# Designing a minibinder against a DUF2325 domain

The target is a bacterial DUF2325 domain-containing protein, and the site poses a mixed chemical problem. An exposed strand edge offers backbone hydrogen bonds, nonpolar side chains sit along it, and the flanking helices carry both positive and negative charges. A binder has to cover the nonpolar surface without stranding the polar groups around it. All structures here are modeled, and every verdict on binding is predicted from them rather than measured.

Target sequence: MCVALIGGMDRLKREYERTADGYDIDLRHFARGCPSFEKRLNGMDTIIIFTNRISHDARKVAIAKGNSMGVPVLMCHSSGISSLKRCLCEIKE

Starting 65-residue minibinder: MYVIHYAVFIKRDGRYEPMEIGMPASTPAREVREEIERLARRRGFDNVIFAHSREDWEEAIRILQ

Co-folded model of the target and the binder:
Amino acid sequence: MCVALIGGMDRLKREYERTADGYDIDLRHFARGCPSFEKRLNGMDTIIIFTNRISHDARKVAIAKGNSMGVPVLMCHSSGISSLKRCLCEIKE
Amino acid sequence: MYVIHYAVFIKRDGRYEPMEIGMPASTPAREVREEIERLARRRGFDNVIFAHSREDWEEAIRILQ
Repeated sequence: MCVALIGGMDRLKREYERTADGYDIDLRHFARGCPSFEKRLNGMDTIIIFTNRISHDARKVAIAKGNSMGVPVLMCHSSGISSLKRCLCEIKE
Repeated sequence: MYVIHYAVFIKRDGRYEPMEIGMPASTPAREVREEIERLARRRGFDNVIFAHSREDWEEAIRILQ
């Protein structure tokens, strides 16, 4: 299962990825200021948006892309590791 | 006791329907997600945005307008 994480803190990238590995999830992290991420979302099964650390424009792009791909979008209000764990629990089978 | 879950049901053609879904607080998170997805499909929608707060939900609605 491949999940895109959009937003959050670049310095936590390794920790985000490690956390997702514990759920058997391949995480692709696109930091808050990452340009041109729209096409890189192709093939993702789910999109997570950390809404407290994302630009308005990136949020619009992520929502629109999730809609066009037909994949769920999960909006999480904070960007810490515990918040990611809660989001991943909702995704995991 | 019931808690409110915020979702937006979305169709590929751009039609959307904001939803507030009450479920018993004891409902496991997976069951919540599955029931909401089932409801969306029954109502003819293709996808769901799940928002953890009313604020995120309202912002998603503004974006879709």

In the starting model, the binder's third strand pairs with that edge: binder Val48, Phe50 and the loop residue His52 hydrogen-bond to the backbone of target Val73 and Met75. The binder's first helix meets target Pro72 and Glu93, while its second lies against target Thr51, His56, Arg59, Lys60 and Met75. Each mutant is made from, and compared with, the current lead, meaning the best design so far.

## The loop after the pairing strand and the flanking helices

D13N/H52F is a far poorer predicted binder than the starting design. Binder Asp13 lies in a loop with no lasting target contact, whereas His52 bonds to the backbone of target Met75, rests against Cys76 and Glu90, and hydrogen-bonds to Glu90. The mutant cannot be placed reliably on the target. Phenylalanine has no polar group to offer the glutamate, a plausible cost, although the two mutations are not separated.

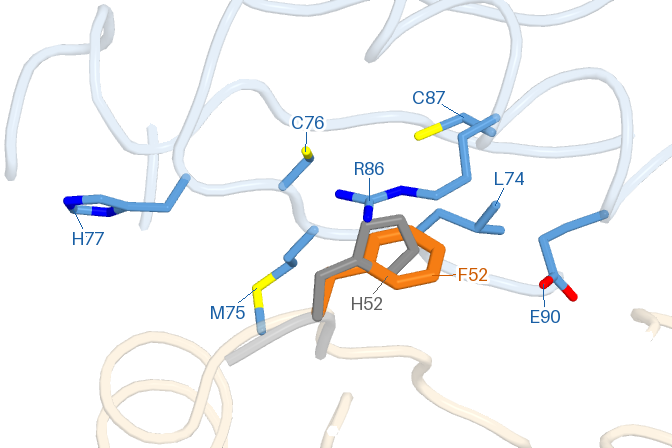
H52F beside target Met75, Cys76 and Glu90, with the old side chain in gray, the new one in orange and target residues in blue. The close-ups each come from a single predicted structure, whose polar contacts are dashed; only those that persist from model to model count as bonds in the text.

With R33L/D56K, predicted affinity decreases sharply. In the current lead, Arg33 on the first helix touches target Pro72, and Asp56 on the second helix hydrogen-bonds to target Thr51 and lies against Met75. No dependable model of the new contacts emerges. Lysine reverses the charge at position 56 and cannot accept a hydrogen bond as aspartate can, but this mutant alone does not show which mutation is responsible.

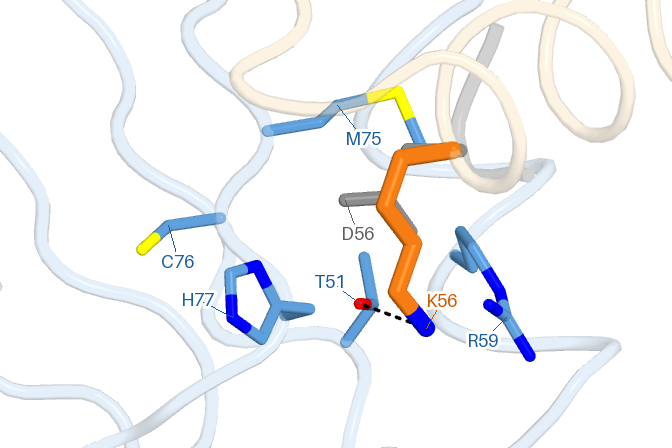
D56K with target Thr51, Arg59, Met75 and His77.

The predicted effect of A51P/H52Y is strongly negative. Binder Pro51 only grazes target Met75, as alanine does. Binder Tyr52 keeps the hydrogen bonds to target Met75 and Glu90 and extends its packing to Leu74, Arg86 and Cys87, so the contacts do not explain the loss. Proline may strain the pairing strand, or the larger ring may fit awkwardly.

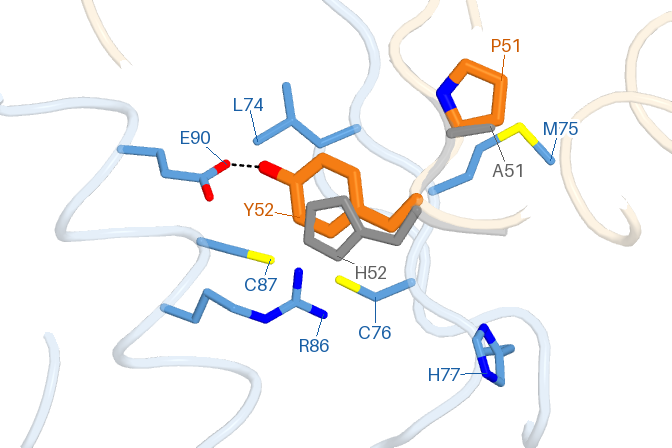
A51P/H52Y among target Leu74, Met75, Arg86, Cys87 and Glu90.

E34R/E59D is a better predicted binder and becomes the current lead. Binder position 34 has no persistent target contact with either side chain. On the second helix, binder Glu59 hydrogen-bonds to target His56 and leans on Arg59; the shorter Asp59 stays against that arginine and trades the histidine bond for a salt bridge to it. This charge pair is the likelier source of the gain, though an indirect contribution from E34R remains possible.

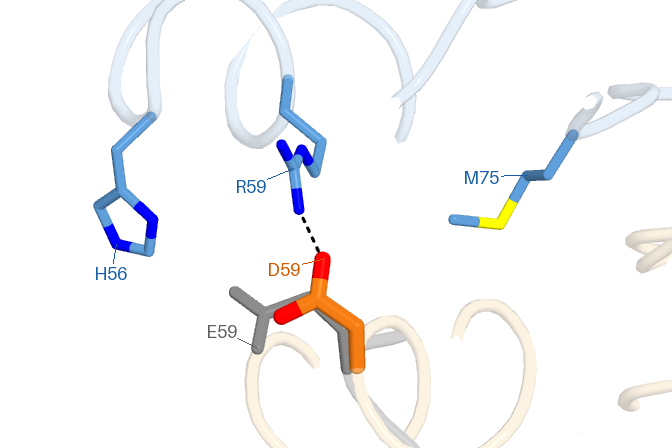
E59D near target His56, Arg59 and Met75.

I63K is expected to hurt badly. Binder Ile63, further along the second helix, nestles against target Arg59, Lys60 and Ile63, and the lysine mutant has no trustworthy bound arrangement. Arginine and lysine have hydrocarbon stems that an isoleucine can cover. A lysine here probably gives up that fit while bringing positive charge close to theirs.

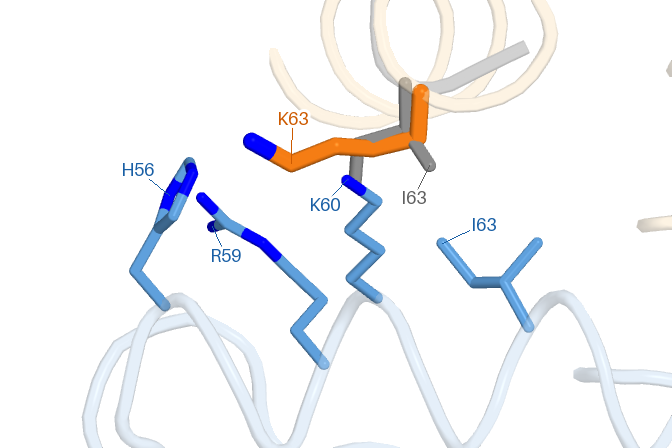
I63K facing target His56, Arg59, Lys60 and Ile63.

The modeled interface deteriorates severely with R33M/A51Y/H52L. In the current lead, Arg33 contacts target Pro72 and Ile91, Ala51 skims target Met75, and His52 hydrogen-bonds to target Glu90. The mutant's own contacts are too uncertain to read. Leucine cannot make that bond and tyrosine adds considerable bulk to the strand, but neither can be singled out.

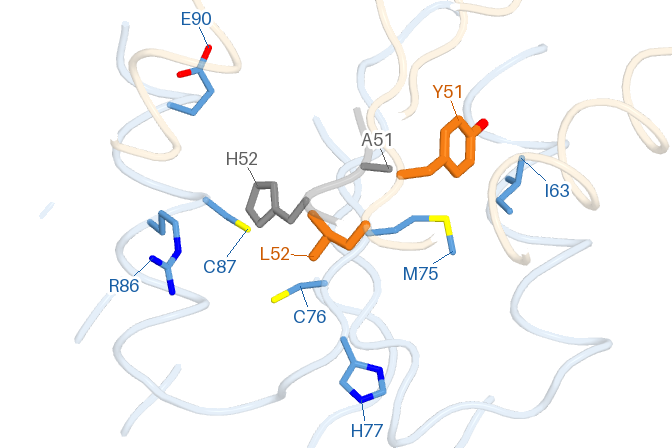
A51Y/H52L with target Ile63, Met75, Cys76 and Glu90.

## The binder's sheet and its neighboring helices

I10L leaves predicted affinity about the same and is not kept. On the binder's first strand, either isomer rests against target Asn67, and neighboring binder Lys11 gains a backbone hydrogen bond to that residue in the mutant. This contact appears to tolerate a change in side-chain branching.

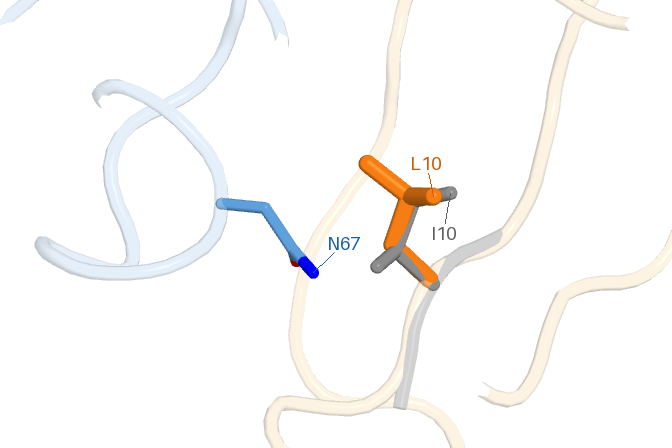
I10L next to target Asn67.

I49M/D56Y makes a much poorer predicted binder. In the current lead, Ile49 covers target Val73 and Met75, while Asp56 hydrogen-bonds to target Thr51 and the backbone of His77. The mutant settles into no convincing complex. Tyrosine may be too large for the aspartate's polar niche, and flexible methionine may support the strand less well than isoleucine.

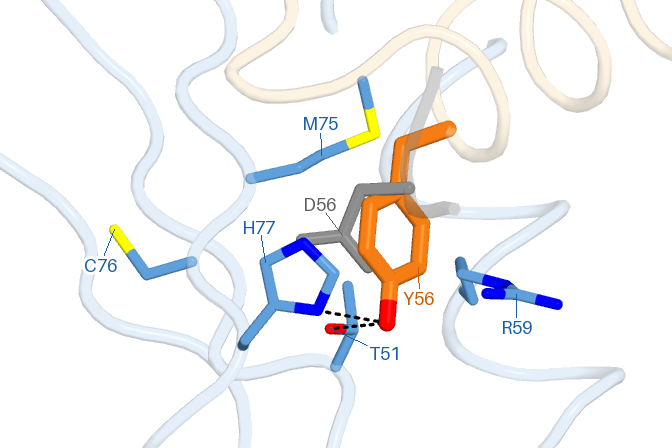
D56Y beside target Thr51, Met75 and His77.

For R30K/E55V/D59S, the predicted effect is large and negative. Beforehand, binder Arg30 lies against target Glu93, binder Glu55 brushes target His77, and binder Asp59 pairs with target Arg59. Afterward the binding geometry is unresolved. Neutral serine cannot keep the salt bridge, which is one reasonable explanation among these simultaneous changes.

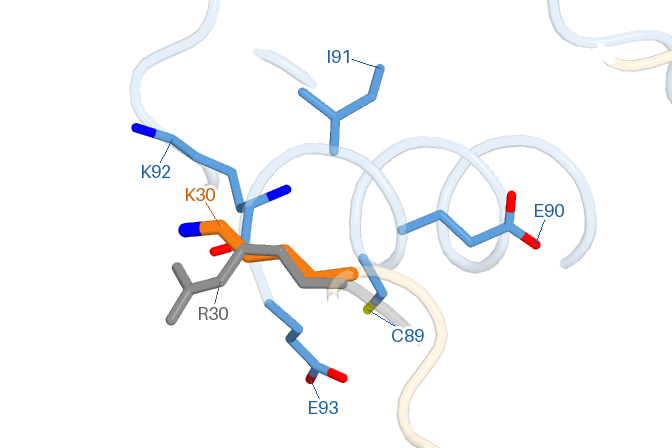
R30K, laid onto the earlier design's pose, near target Glu90, Lys92 and Glu93.

Predicted affinity decreases steeply with R30Y/A51F/L64K. The mutations remove the binder arginine next to target Glu93, put a ring where alanine just reaches target Met75, and place a charge where leucine lightly touches target Ile63 and Asn67. Without a reliable model of the complex, lost charge attraction, crowding and a disturbed binder fold all remain candidates.

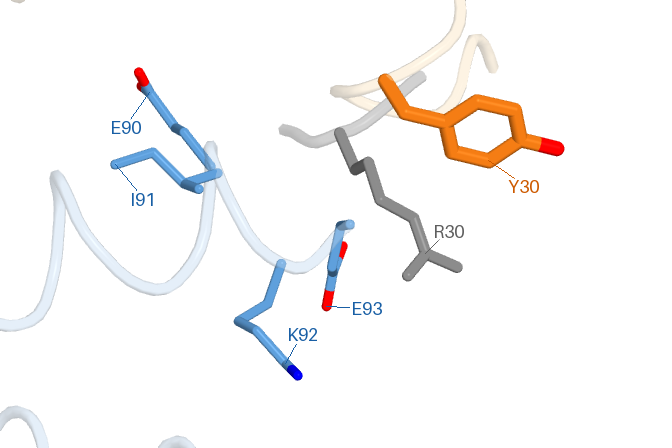
R30Y with target Glu90, Ile91, Lys92 and Glu93.

With I10L/G22E/F50K the modeled interface improves, and all three mutations pass into the current lead. Binder Leu10 still meets target Asn67, and position 22 on the second strand has no stable contact before or after. Binder Lys50 preserves phenylalanine's backbone bonds to target Val73 and Met75 and its packing against Leu74, so a ring seems unnecessary here. Elsewhere, binder Arg33 gains a hydrogen bond to the backbone of target Glu90, and binder His52 reaches target Leu74. I10L alone changes little, which points toward the other mutations or the combination.

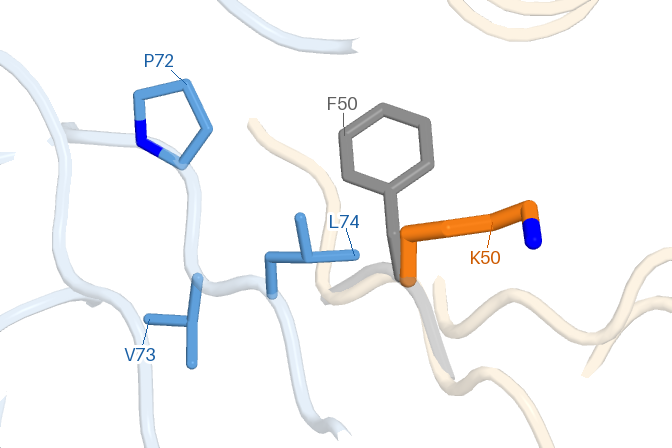
F50K alongside target Pro72, Val73 and Leu74.

## The pairing strand and the first helix

N47W has an essentially neutral predicted effect and is not carried forward. At the start of the pairing strand, binder Asn47 hydrogen-bonds to the backbone of target Gly66 and Val71. Tryptophan loses those bonds but lies across target Asn67, Gly70 and Val71. Binder Leu10 leaves target Asn67, while binder Arg33 picks up target Ile91. The new packing may roughly repay what is lost.

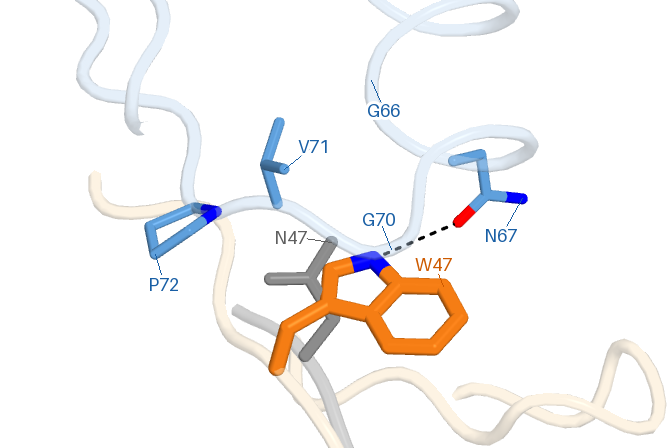
N47W over target Gly66, Asn67, Gly70 and Val71.

K11N/N47H/A51F is expected to hurt greatly. In the current lead, Lys11 makes only glancing contact with target Asn67, Asn47 bonds to the target backbone, and Ala51 sits against target Met75. The mutant's position on the target is uncertain. Since tryptophan can replace binder Asn47 at little cost, losing its bonds is an incomplete explanation, and crowding by Phe51 may contribute.

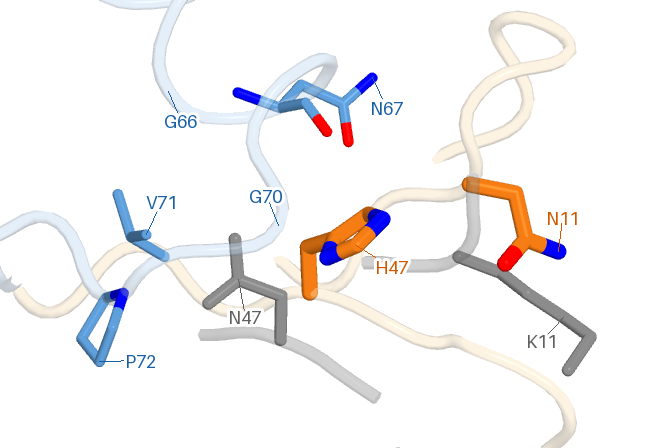
K11N/N47H near target Gly66, Asn67, Gly70 and Val71.

R33E is a poorer predicted binder. Binder Arg33 hydrogen-bonds to the backbone of target Glu90 and Glu93 and rests on the latter. Glutamate gives up these contacts and brings its negative charge close to target Glu90. Repulsion probably contributes to the loss, which a new salt bridge between binder Lys50 and target Glu90 does not offset.

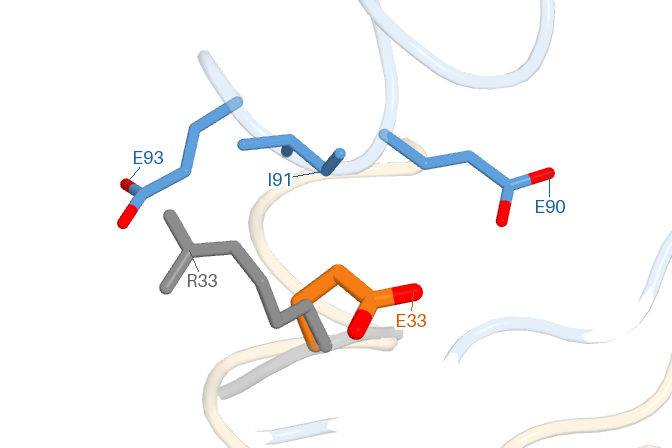
R33E beside target Glu90, Ile91 and Glu93.

N47D/I49L/A51E causes the modeled interface to deteriorate drastically. All three positions lie on the pairing strand, where the original side chains contact target Gly66, Gly70, Val71, Val73 and Met75. No credible bound structure is available for the mutant. Placing carboxylates against backbone carbonyls and nonpolar surface is likely to be costly, and leucine may also fit differently from isoleucine.

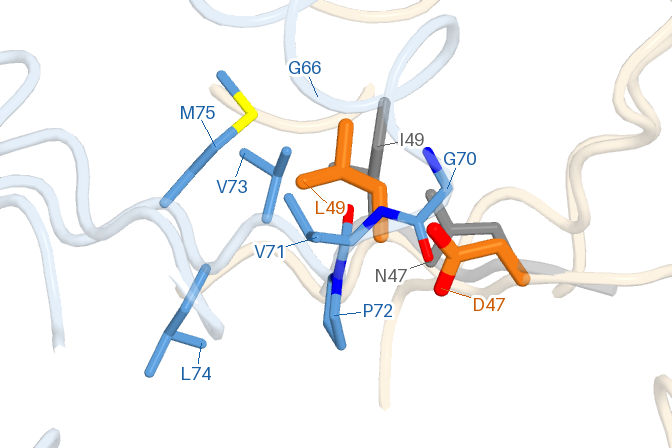
N47D/I49L, laid onto the earlier design's pose, with target Gly66, Val71, Val73 and Met75.

Predicted affinity increases with R33L, which joins the current lead. Binder Leu33 abandons arginine's bonds to target Glu90 and Glu93 and settles against target Leu74, a nonpolar pairing that plausibly explains the gain. Nearby, binder Ala29 meets target Cys89, and binder His52 releases target Leu74. Further off, binder Lys11 gains a backbone bond to target Asn67, binder Ile49 shifts from target Val73 to Ile63, and binder Ala51 eases off target Met75. The result suggests that D56K is the damaging part of R33L/D56K, although the backgrounds differ.

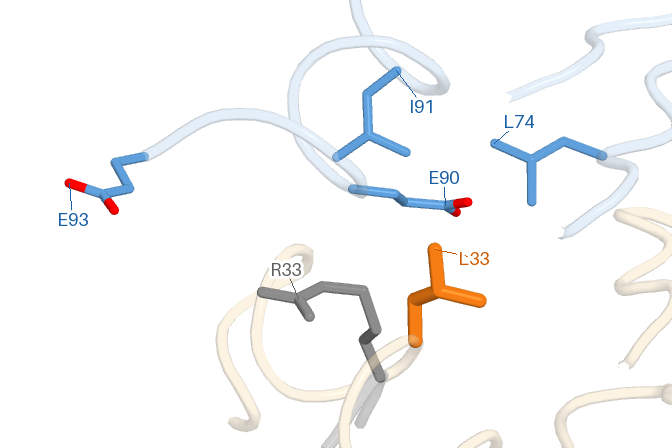
R33L with target Leu74, Glu90, Ile91 and Glu93.

K11N/A51I is expected to make little difference, so the current lead stands. Binder Asn11 retains the backbone bond to target Asn67, and binder Ile51 packs more fully against target Met75 than alanine does. Binder Asn47 switches from target Gly66 and Val71 to Asn67, while binder Ile49 regains target Val73. Position 51 can evidently hold more than a methyl group, at least in this combination.

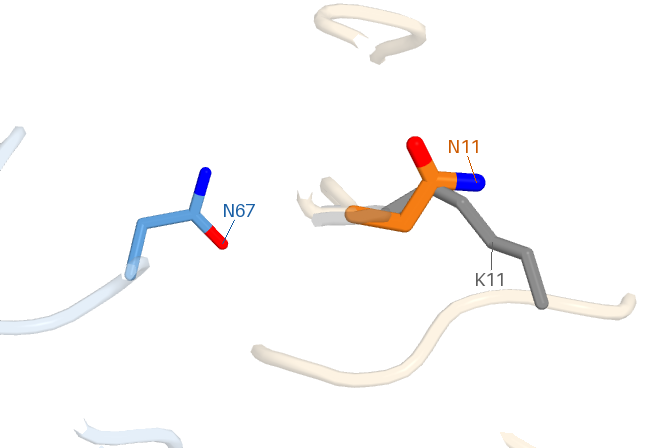
K11N next to target Asn67.

The predicted effect of N47Y/A51Q is heavily negative. Binder Tyr47 touches only target Gly70, losing asparagine's bonds to Gly66 and Val71, and binder Gln51 brings a polar side chain against target Met75. Binder Leu10 and Lys11 both let go of target Asn67, though binder Ile49 recovers target Val73. Tyrosine may supply less replacement packing than tryptophan does, or glutamine may suit the methionine poorly.

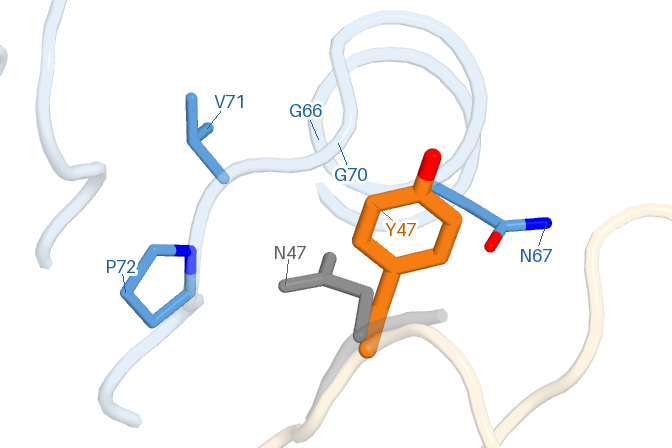
N47Y among target Gly66, Asn67, Gly70 and Val71.

## The whole interface

The best design overall carries I10L/G22E/R33L/E34R/F50K/E59D. It is a far better predicted binder than the starting design, and its interface is modeled with confidence.

Final sequence: MYVIHYAVFLKRDGRYEPMEIEMPASTPAREVLREIERLARRRGFDNVIKAHSREDWEDAIRILQ

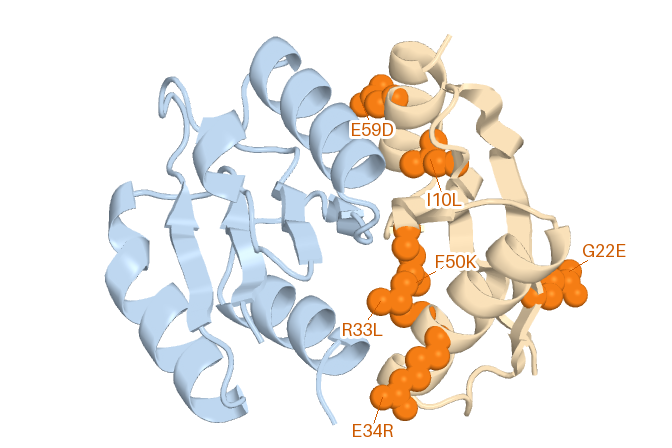
The final complex, with the target in pale blue, the binder in pale orange and side chains that differ from the start as orange spheres.

The predictions favor a binder that pairs with target Val73 and Met75 through the backbone of positions 48, 50 and 52. Nonpolar side chains surround this pairing: binder Leu33 on target Leu74, binder Ile49 and Ala60 on target Met75, and binder Ile63 on the helix bearing target Arg59 and Lys60. Lysine suits binder position 50, where in the final model it both covers target Leu74 and forms a salt bridge with Glu90.

The favored polar residues are binder His52 for target Glu90, binder Asp56 for target Thr51 and the His77 backbone, and binder Asp59 for target Arg59. There is some latitude elsewhere in the binder, with isoleucine or leucine at 10, asparagine or tryptophan at 47, and alanine or isoleucine at 51.

Single mutations argue against glutamate at binder position 33 and lysine at 63. The predictions also disfavor replacing binder His52, Asp56 or Ile49, and putting proline, aromatic or polar residues at 51, though that evidence comes only from mutants with several changes.